The target was ORF5, a protein from Betabaculovirus, and the sequence used here may represent just one domain of it.

Target sequence: MDIIFDYEEQVEWNKLQDLHIYIKNNLDIDDVIKNLIDTIIKGLTEMINKENKKEILKNIGQLLQNTKDSYEREQQKNL

Its binding site was a largely helical surface with a hydrophobic middle and charged edges, and a 68-residue minibinder laid two helices across it.

Starting binder sequence: PLALVAEFIEIAIKIARAIYRQVEDDDDEEVVEFVKNFIDYIEDILGMIRRRLREERRRRRRRRRRRQ

Modelled complex:
Amino acid sequence: MDIIFDYEEQVEWNKLQDLHIYIKNNLDIDDVIKNLIDTIIKGLTEMINKENKKEILKNIGQLLQNTKDSYEREQQKNL
Amino acid sequence: PLALVAEFIEIAIKIARAIYRQVEDDDDEEVVEFVKNFIDYIEDILGMIRRRLREERRRRRRRRRRRQ
């Protein structure tokens, strides 16, 4: 599996990495959300860099689901 | 606010869809399925965050600013 981005896709990937760093360093957000964006970046990076170990992708999928479930639970708590 | 998180996830979906288009040609069914499931999960999360943002906009008339 070889991932090759065109110019616009590469620009979007670079923006995502910059936004990831900005959010982590500059926003006072919930740890659940921080873990979510970290997991998303990790999953995409593994897919792009040809380190496509299926077990790693499964683990990232599980972490993403757990983070989503935690976020849904907090959203319903008060409402 | 969650607006930047939503923007992050929107871009992530674009990247994941670009990856999905390339892996469809590759025949590795397990990788294709994981990429598809990854996209589905982050699309669901974006929907929840967008709903929260709409509710926060409607409620902001009465909200005070919090420290950052």

In the binder's first helix, Phe8 sat among the target's Leu16, Leu19, His20, Ile23, Ile37, Ile40 and Ile41. Farther along, binder Ile15 lay against target Trp13 and Leu44, and the end of the helix met the target's N-terminal loop. The second helix ran from target Lys54 to Tyr71, placing binder Phe38 against target Ile40, Gly43, Leu44, Met47 and Leu64.

All structures were predictions, and whether a replacement helped, hurt or left binding unchanged was computed rather than measured. Each candidate was made from, and compared with, the best design so far, called the parent sequence.

## Candidate 1: I9L, Q22F, V31N

With I9L, Q22F and V31N, the design ranked about the same as the parent sequence. Binder Gln22 had hydrogen-bonded to the backbone of target Ile4. Phenylalanine could not make that bond but rested against target Ile3 and Ile4, perhaps a fair exchange. In the second helix, Asn31 gave up valine's contact with target Met1, while Leu9 in the first stayed on the fringe of the interface. None of the three was kept.

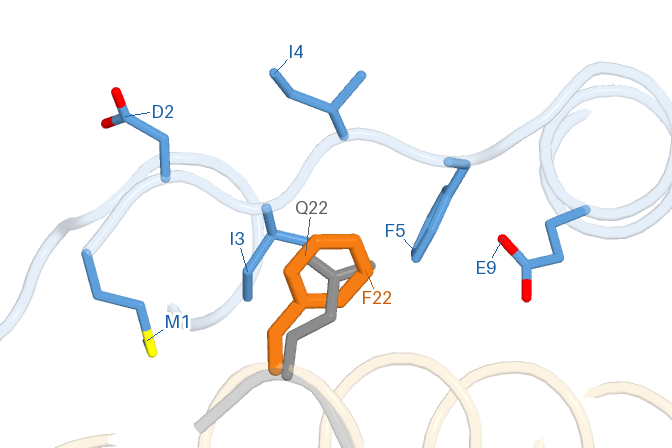
Q22F is shown near target Ile3 and Ile4, with the old side chain in gray, the new one in orange and target residues in blue. Only one of the repeated predictions is pictured each time, with dashes for its possible hydrogen bonds; the description keeps to bonds found in a majority of the models.

## Candidate 2: Q22E, D26S, V35L

Combining Q22E, D26S and V35L left the ranking essentially unchanged, and the parent sequence stayed. Binder Glu22 still lay against target Ile3 but lacked the backbone hydrogen bond, again suggesting that the bond was dispensable. Ser26, in the loop between the binder's helices, lost a faint contact with target Met1. Binder Leu35 met target Met47 as valine had, preserving a hydrophobic pairing.

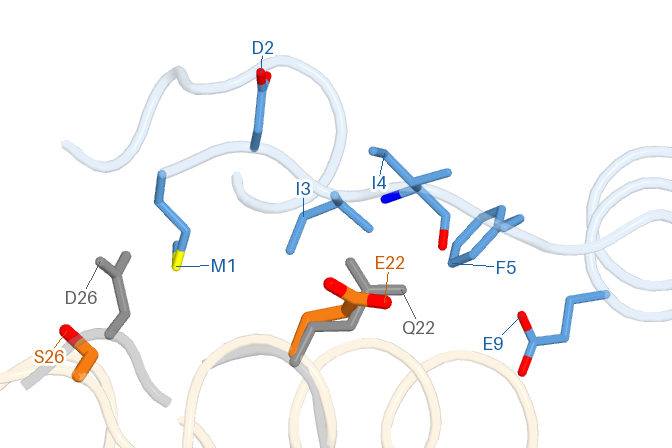
Q22E and D26S are shown with target Met1, Ile3 and Ile4.

## Candidate 3: F8Y, D26E, Q68E

The candidate carrying F8Y, D26E and Q68E was expected to bind about as well as the parent sequence and was not adopted. Binder Tyr8 retained most of phenylalanine's neighbours, losing target Ile41 but hydrogen-bonding to the backbone of target Ile37. Burying a hydroxyl costs it its bonds to water, so the new bond may only have repaid that cost. Neither new glutamate held a lasting contact with the target.

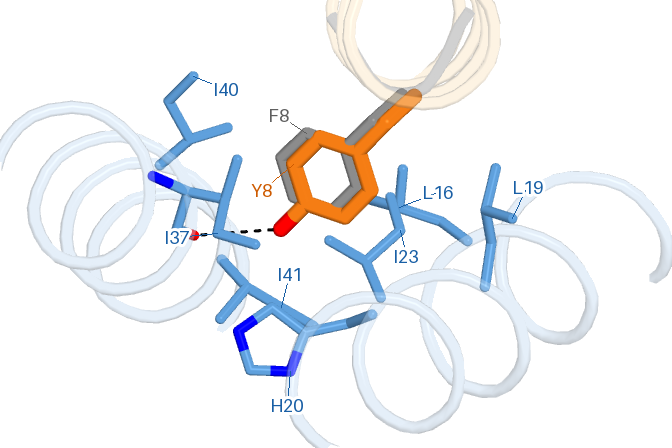
F8Y is shown among target Leu16, Leu19, His20, Ile23 and Ile37.

## Candidate 4: I49V

The single replacement I49V ranked level with the parent sequence and was set aside. Ile49, in the binder's second helix, had leaned on target Tyr71. Valine, shorter by one carbon, no longer reached the target consistently, which suggested that this contact contributed little.

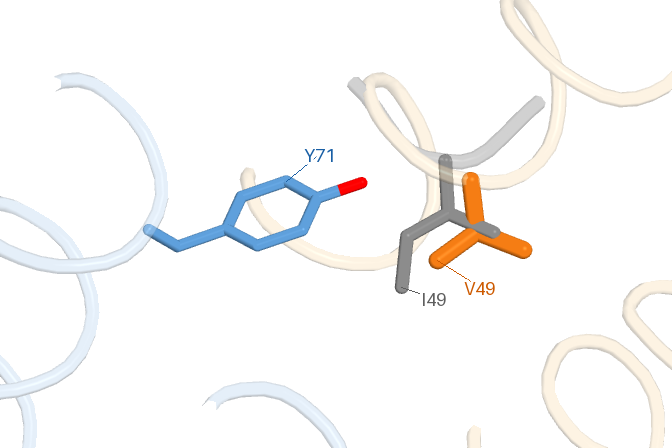
I49V is shown beside target Tyr71.

## Candidate 5: I49F

Predicted binding held steady with I49F, so the parent sequence remained. The larger ring kept the contact with target Tyr71 and extended to target Ile33 and Leu36. These hydrophobic neighbours suited phenylalanine chemically, and the contacts did not explain why the added packing brought no benefit.

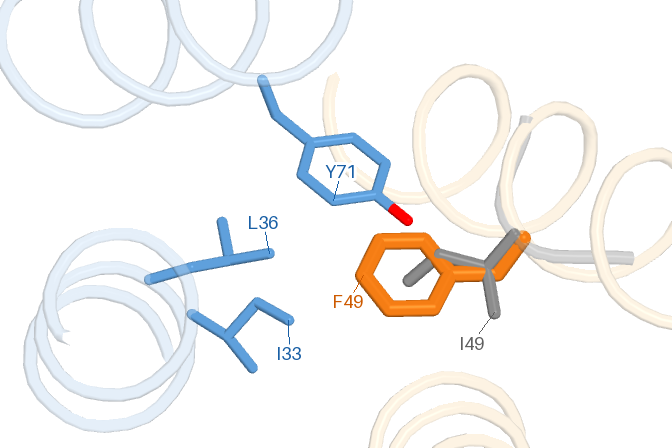
I49F is shown with target Ile33, Leu36 and Tyr71.

## Candidate 6: E7H, F8I, I11E

Three first-helix replacements, E7H, F8I and I11E, together ranked on a par with the parent sequence and were not retained. Binder Ile8 stayed in the hydrophobic pocket but fell short of target Ile40 and Ile41, and binder His7 only grazed target Leu19, where glutamate had rested. Binder Glu11 lost isoleucine's packing against target Glu12, Lys15 and Leu16 and put a negative charge near that same Glu12. The contacts left it unclear why these apparent losses were tolerated.

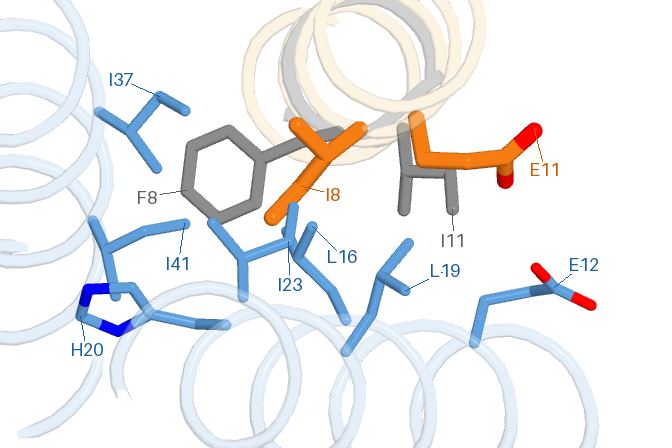
F8I and I11E are shown with target Glu12, Leu16, Leu19 and Ile23.

## Candidate 7: I49H

I49H made no appreciable difference to the ranking and was not carried forward. Histidine lay against target Tyr71, as isoleucine had, and also hydrogen-bonded to it. Near the edge of an interface, water competes for such bonds, which may have limited the value of this one.

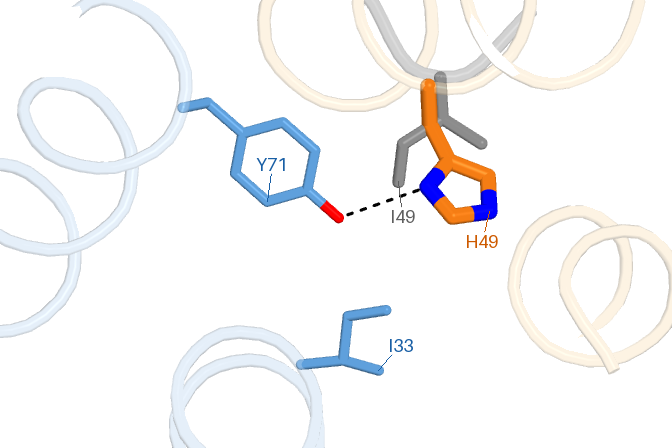
I49H is shown with target Ile33 and Tyr71.

## Candidate 8: Q22I

On its own, Q22I was expected to preserve binding, and the parent sequence was unchanged. Isoleucine kept the contact with target Ile3 and traded the hydrogen bond to the Ile4 backbone for packing against target Phe5. The target's N-terminal loop offered both backbone groups and nonpolar side chains, and it seemed to accept either kind of partner.

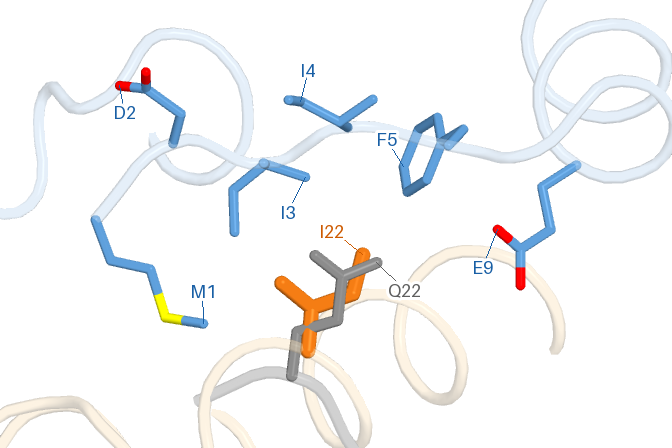
Q22I is shown beside target Ile3, Ile4 and Phe5.

## Candidate 9: I11R, D26K, M48L

The set I11R, D26K and M48L ranked neither better nor worse and was dropped. Binder Arg11 replaced isoleucine's packing with a salt bridge to target Glu12, but it also approached the positive target Lys15. With opposite charges so close on the target, attraction and repulsion may have offset each other. Binder Leu48 kept methionine's contacts with target Tyr71 and Glu72 but lost Lys68, while binder Lys26 found no stable partner.

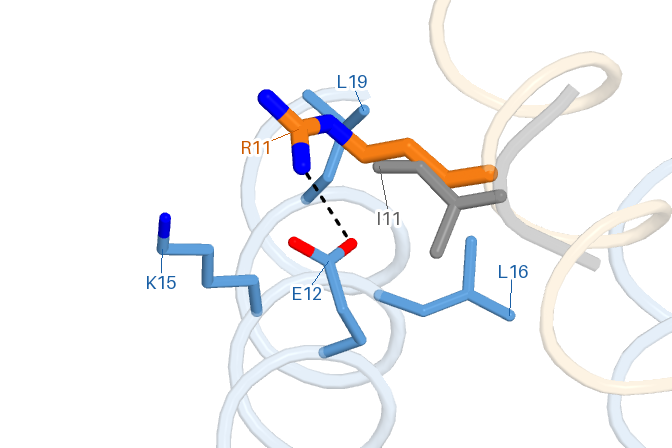
I11R is shown with target Glu12, Lys15, Leu16 and Leu19.

## Candidate 10: A12S

With A12S, the binder ranked much like the parent sequence, which was retained. Ala12 in the first helix had been tucked against target Leu16, whereas serine only brushed target Leu16, Ile40 and Leu44. Those side chains offered a hydroxyl no partner, but serine was probably small enough to be accommodated.

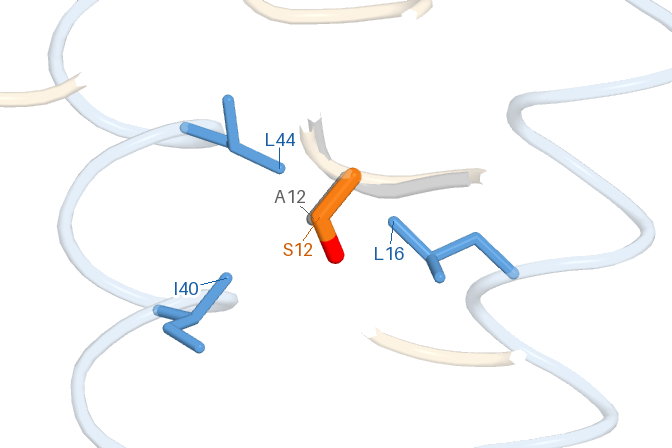
A12S is shown among target Leu16, Ile40 and Leu44.

## Candidate 11: I15W, Q22V, D28Q

The candidate with I15W, Q22V and D28Q was expected to be a much weaker binder and was rejected. Binder Trp15 kept isoleucine's contacts with target Phe5, Glu12, Trp13 and Leu44 and added Glu9. Around it, however, binder Ile11, Ala12 and Ala18 lost their packing against target Glu12, Leu16 and Glu9, respectively. The bulky indole may have propped the first helix away from the target.

Binder Val22 lost a backbone hydrogen bond that earlier candidates had done without, and Gln28 in the binder's loop lost only a marginal contact with target Lys54. Tryptophan was therefore the likeliest cause, although it was not tested alone.

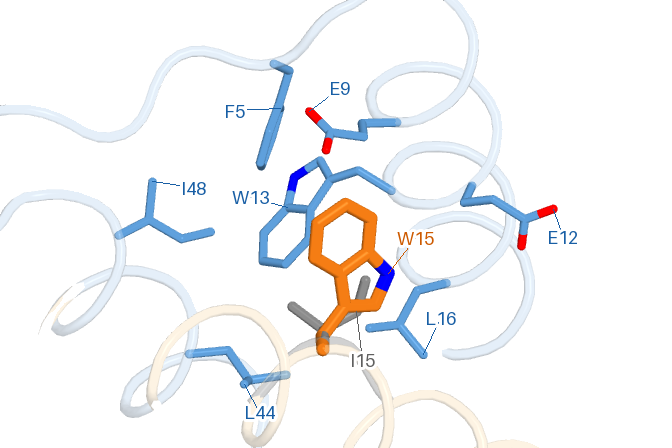
I15W is shown with target Phe5, Glu9, Glu12, Trp13 and Leu44.

## Candidate 12: Y41I

Y41I ranked better, and this candidate became the parent sequence. Tyr41, in the binder's second helix, had packed only against target Gln65. Isoleucine kept that contact and also engaged target Leu64 and Lys68, while binder Phe34 gained a contact with target Gly61. The compact, branched side chain probably fitted more closely against the leucine and the nonpolar stem of the lysine. Because it was the only replacement, the gain could be assigned to it.

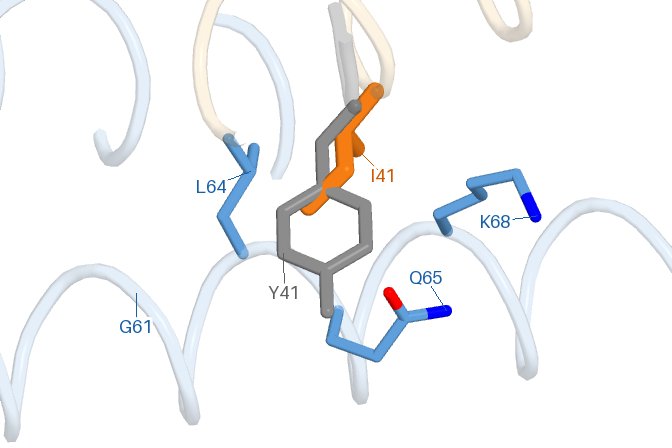
Y41I is shown with target Gly61, Leu64, Gln65 and Lys68.

## Candidate 13: F8Y, I15F, I49S

Adding F8Y, I15F and I49S gave a design that ranked worse than the new parent sequence, so all three were discarded. Binder Tyr8 again exchanged contact with target Ile41 for a hydrogen bond to the Ile37 backbone. Binder Ser49 hydrogen-bonded to target Tyr71 instead of packing against it, and binder Phe15 kept target Phe5, Trp13 and Leu44 but lost Glu12.

F8Y and several residues at position 49 had been tolerated before, whereas both candidates with an aromatic residue at position 15 had fallen behind. That pattern pointed to Phe15 without isolating it.

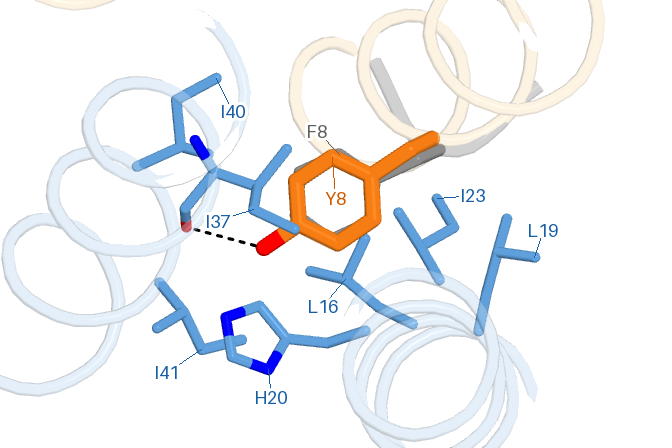
F8Y is shown with target Leu16, His20, Ile37, Ile40 and Ile41.

## Candidate 14: M48L

Tested alone, M48L was expected to bind comparably to the parent sequence and was not kept. Leucine lost methionine's contact with target Lys68 but still lay against target Tyr71 and Glu72, and its backbone still hydrogen-bonded to target Gln75. Binder Asp44 gained a salt bridge with target Lys68, possibly making up for the lost packing.

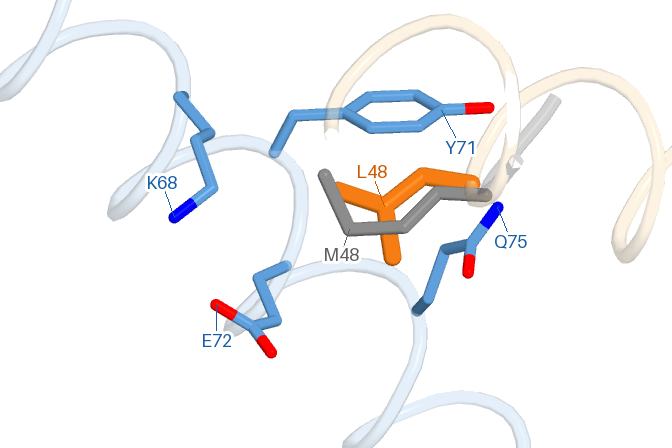
M48L is shown with target Lys68, Tyr71, Glu72 and Gln75.

## Candidate 15: A18V, R52Q, E55R

With A18V, R52Q and E55R, the design was expected to be a stronger binder and took over as the parent sequence. In the first helix, Val18 kept alanine's contact with target Glu9 and reached target Phe5, although binder Ile15 and Ile19 lost their contacts with that ring. In the second helix, Arg52 had only skimmed the target, whereas Gln52 both rested on target Tyr71 and hydrogen-bonded to it. Binder Arg55 lightly touched target Gln75 and Leu79, where glutamate had made no lasting contact.

Valine's extra nonpolar surface and glutamine's closer fit were both plausible contributors, but their effects could not be separated.

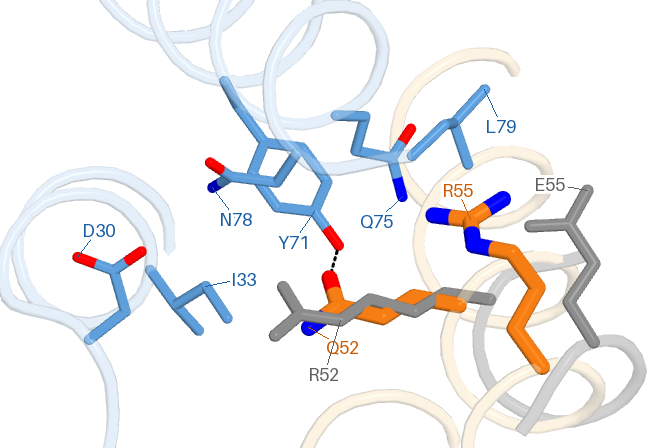
R52Q and E55R are shown with target Tyr71, Gln75, Asn78 and Leu79.

## Candidate 16: L4F, F8R, D27E

The combination of L4F, F8R and D27E ranked worse, leaving the parent sequence in place. Of the pocket that binder Phe8 had filled, Arg8 contacted only target Leu19, probably because a charged group is costly to bury among leucines and isoleucines. Binder Phe4 kept target Tyr22 and gained Leu19 but lost Ile23 and Leu27. Glu27, in the binder's loop, added a hydrogen bond to the backbone of target Met1. The vacated pocket was the most likely cause of the decline, though L4F may have contributed.

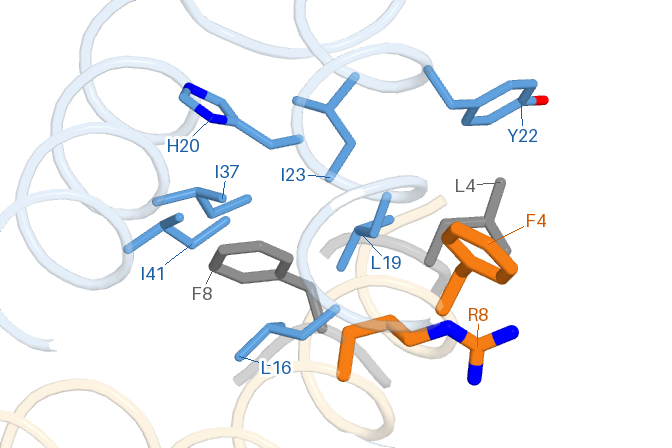
F8R and L4F are shown with target Leu16, Leu19, Tyr22, Ile23 and Ile37.

## What the predictions favored

Candidate 15 was the best design overall. It carried A18V, Y41I, R52Q and E55R, ranked far better than the starting binder and had a confidently predicted interface.

Final binder sequence: PLALVAEFIEIAIKIARVIYRQVEDDDDEEVVEFVKNFIDIIEDILGMIRRQLRRERRRRRRRRRRRQ

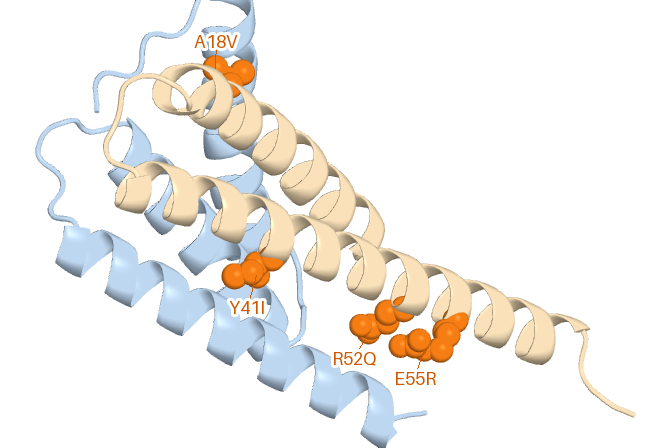
The whole final complex is shown with the target in pale blue, the binder in pale orange and the side chains that differ from the start as orange spheres.

The predictions favored a hydrophobic face spread over both binder helices. Binder Phe8 filled the pocket around target Leu16, Ile23 and Ile37, and binder Ile15 met target Trp13 and Leu44. Binder Ile19 and Phe38 flanked target Met47, though neither was varied, so their importance was inferred from contacts alone. The gains came from a branched aliphatic residue at binder position 41, against target Leu64 and Lys68, and from a group of replacements that included valine at 18, beside target Phe5, and glutamine at 52, beside target Tyr71.

Binder position 8 appeared to need a substantial, mostly nonpolar side chain, with tyrosine and isoleucine each tolerated in a combination, while position 15 seemed best left as isoleucine. The choices to avoid were arginine at 8 and bulky aromatics at 15, although each was seen only alongside other replacements. Positions 11, 22 and 49 accepted varied chemistry, and a new salt bridge, hydrogen bond or extra packing there brought no predicted gain in binding.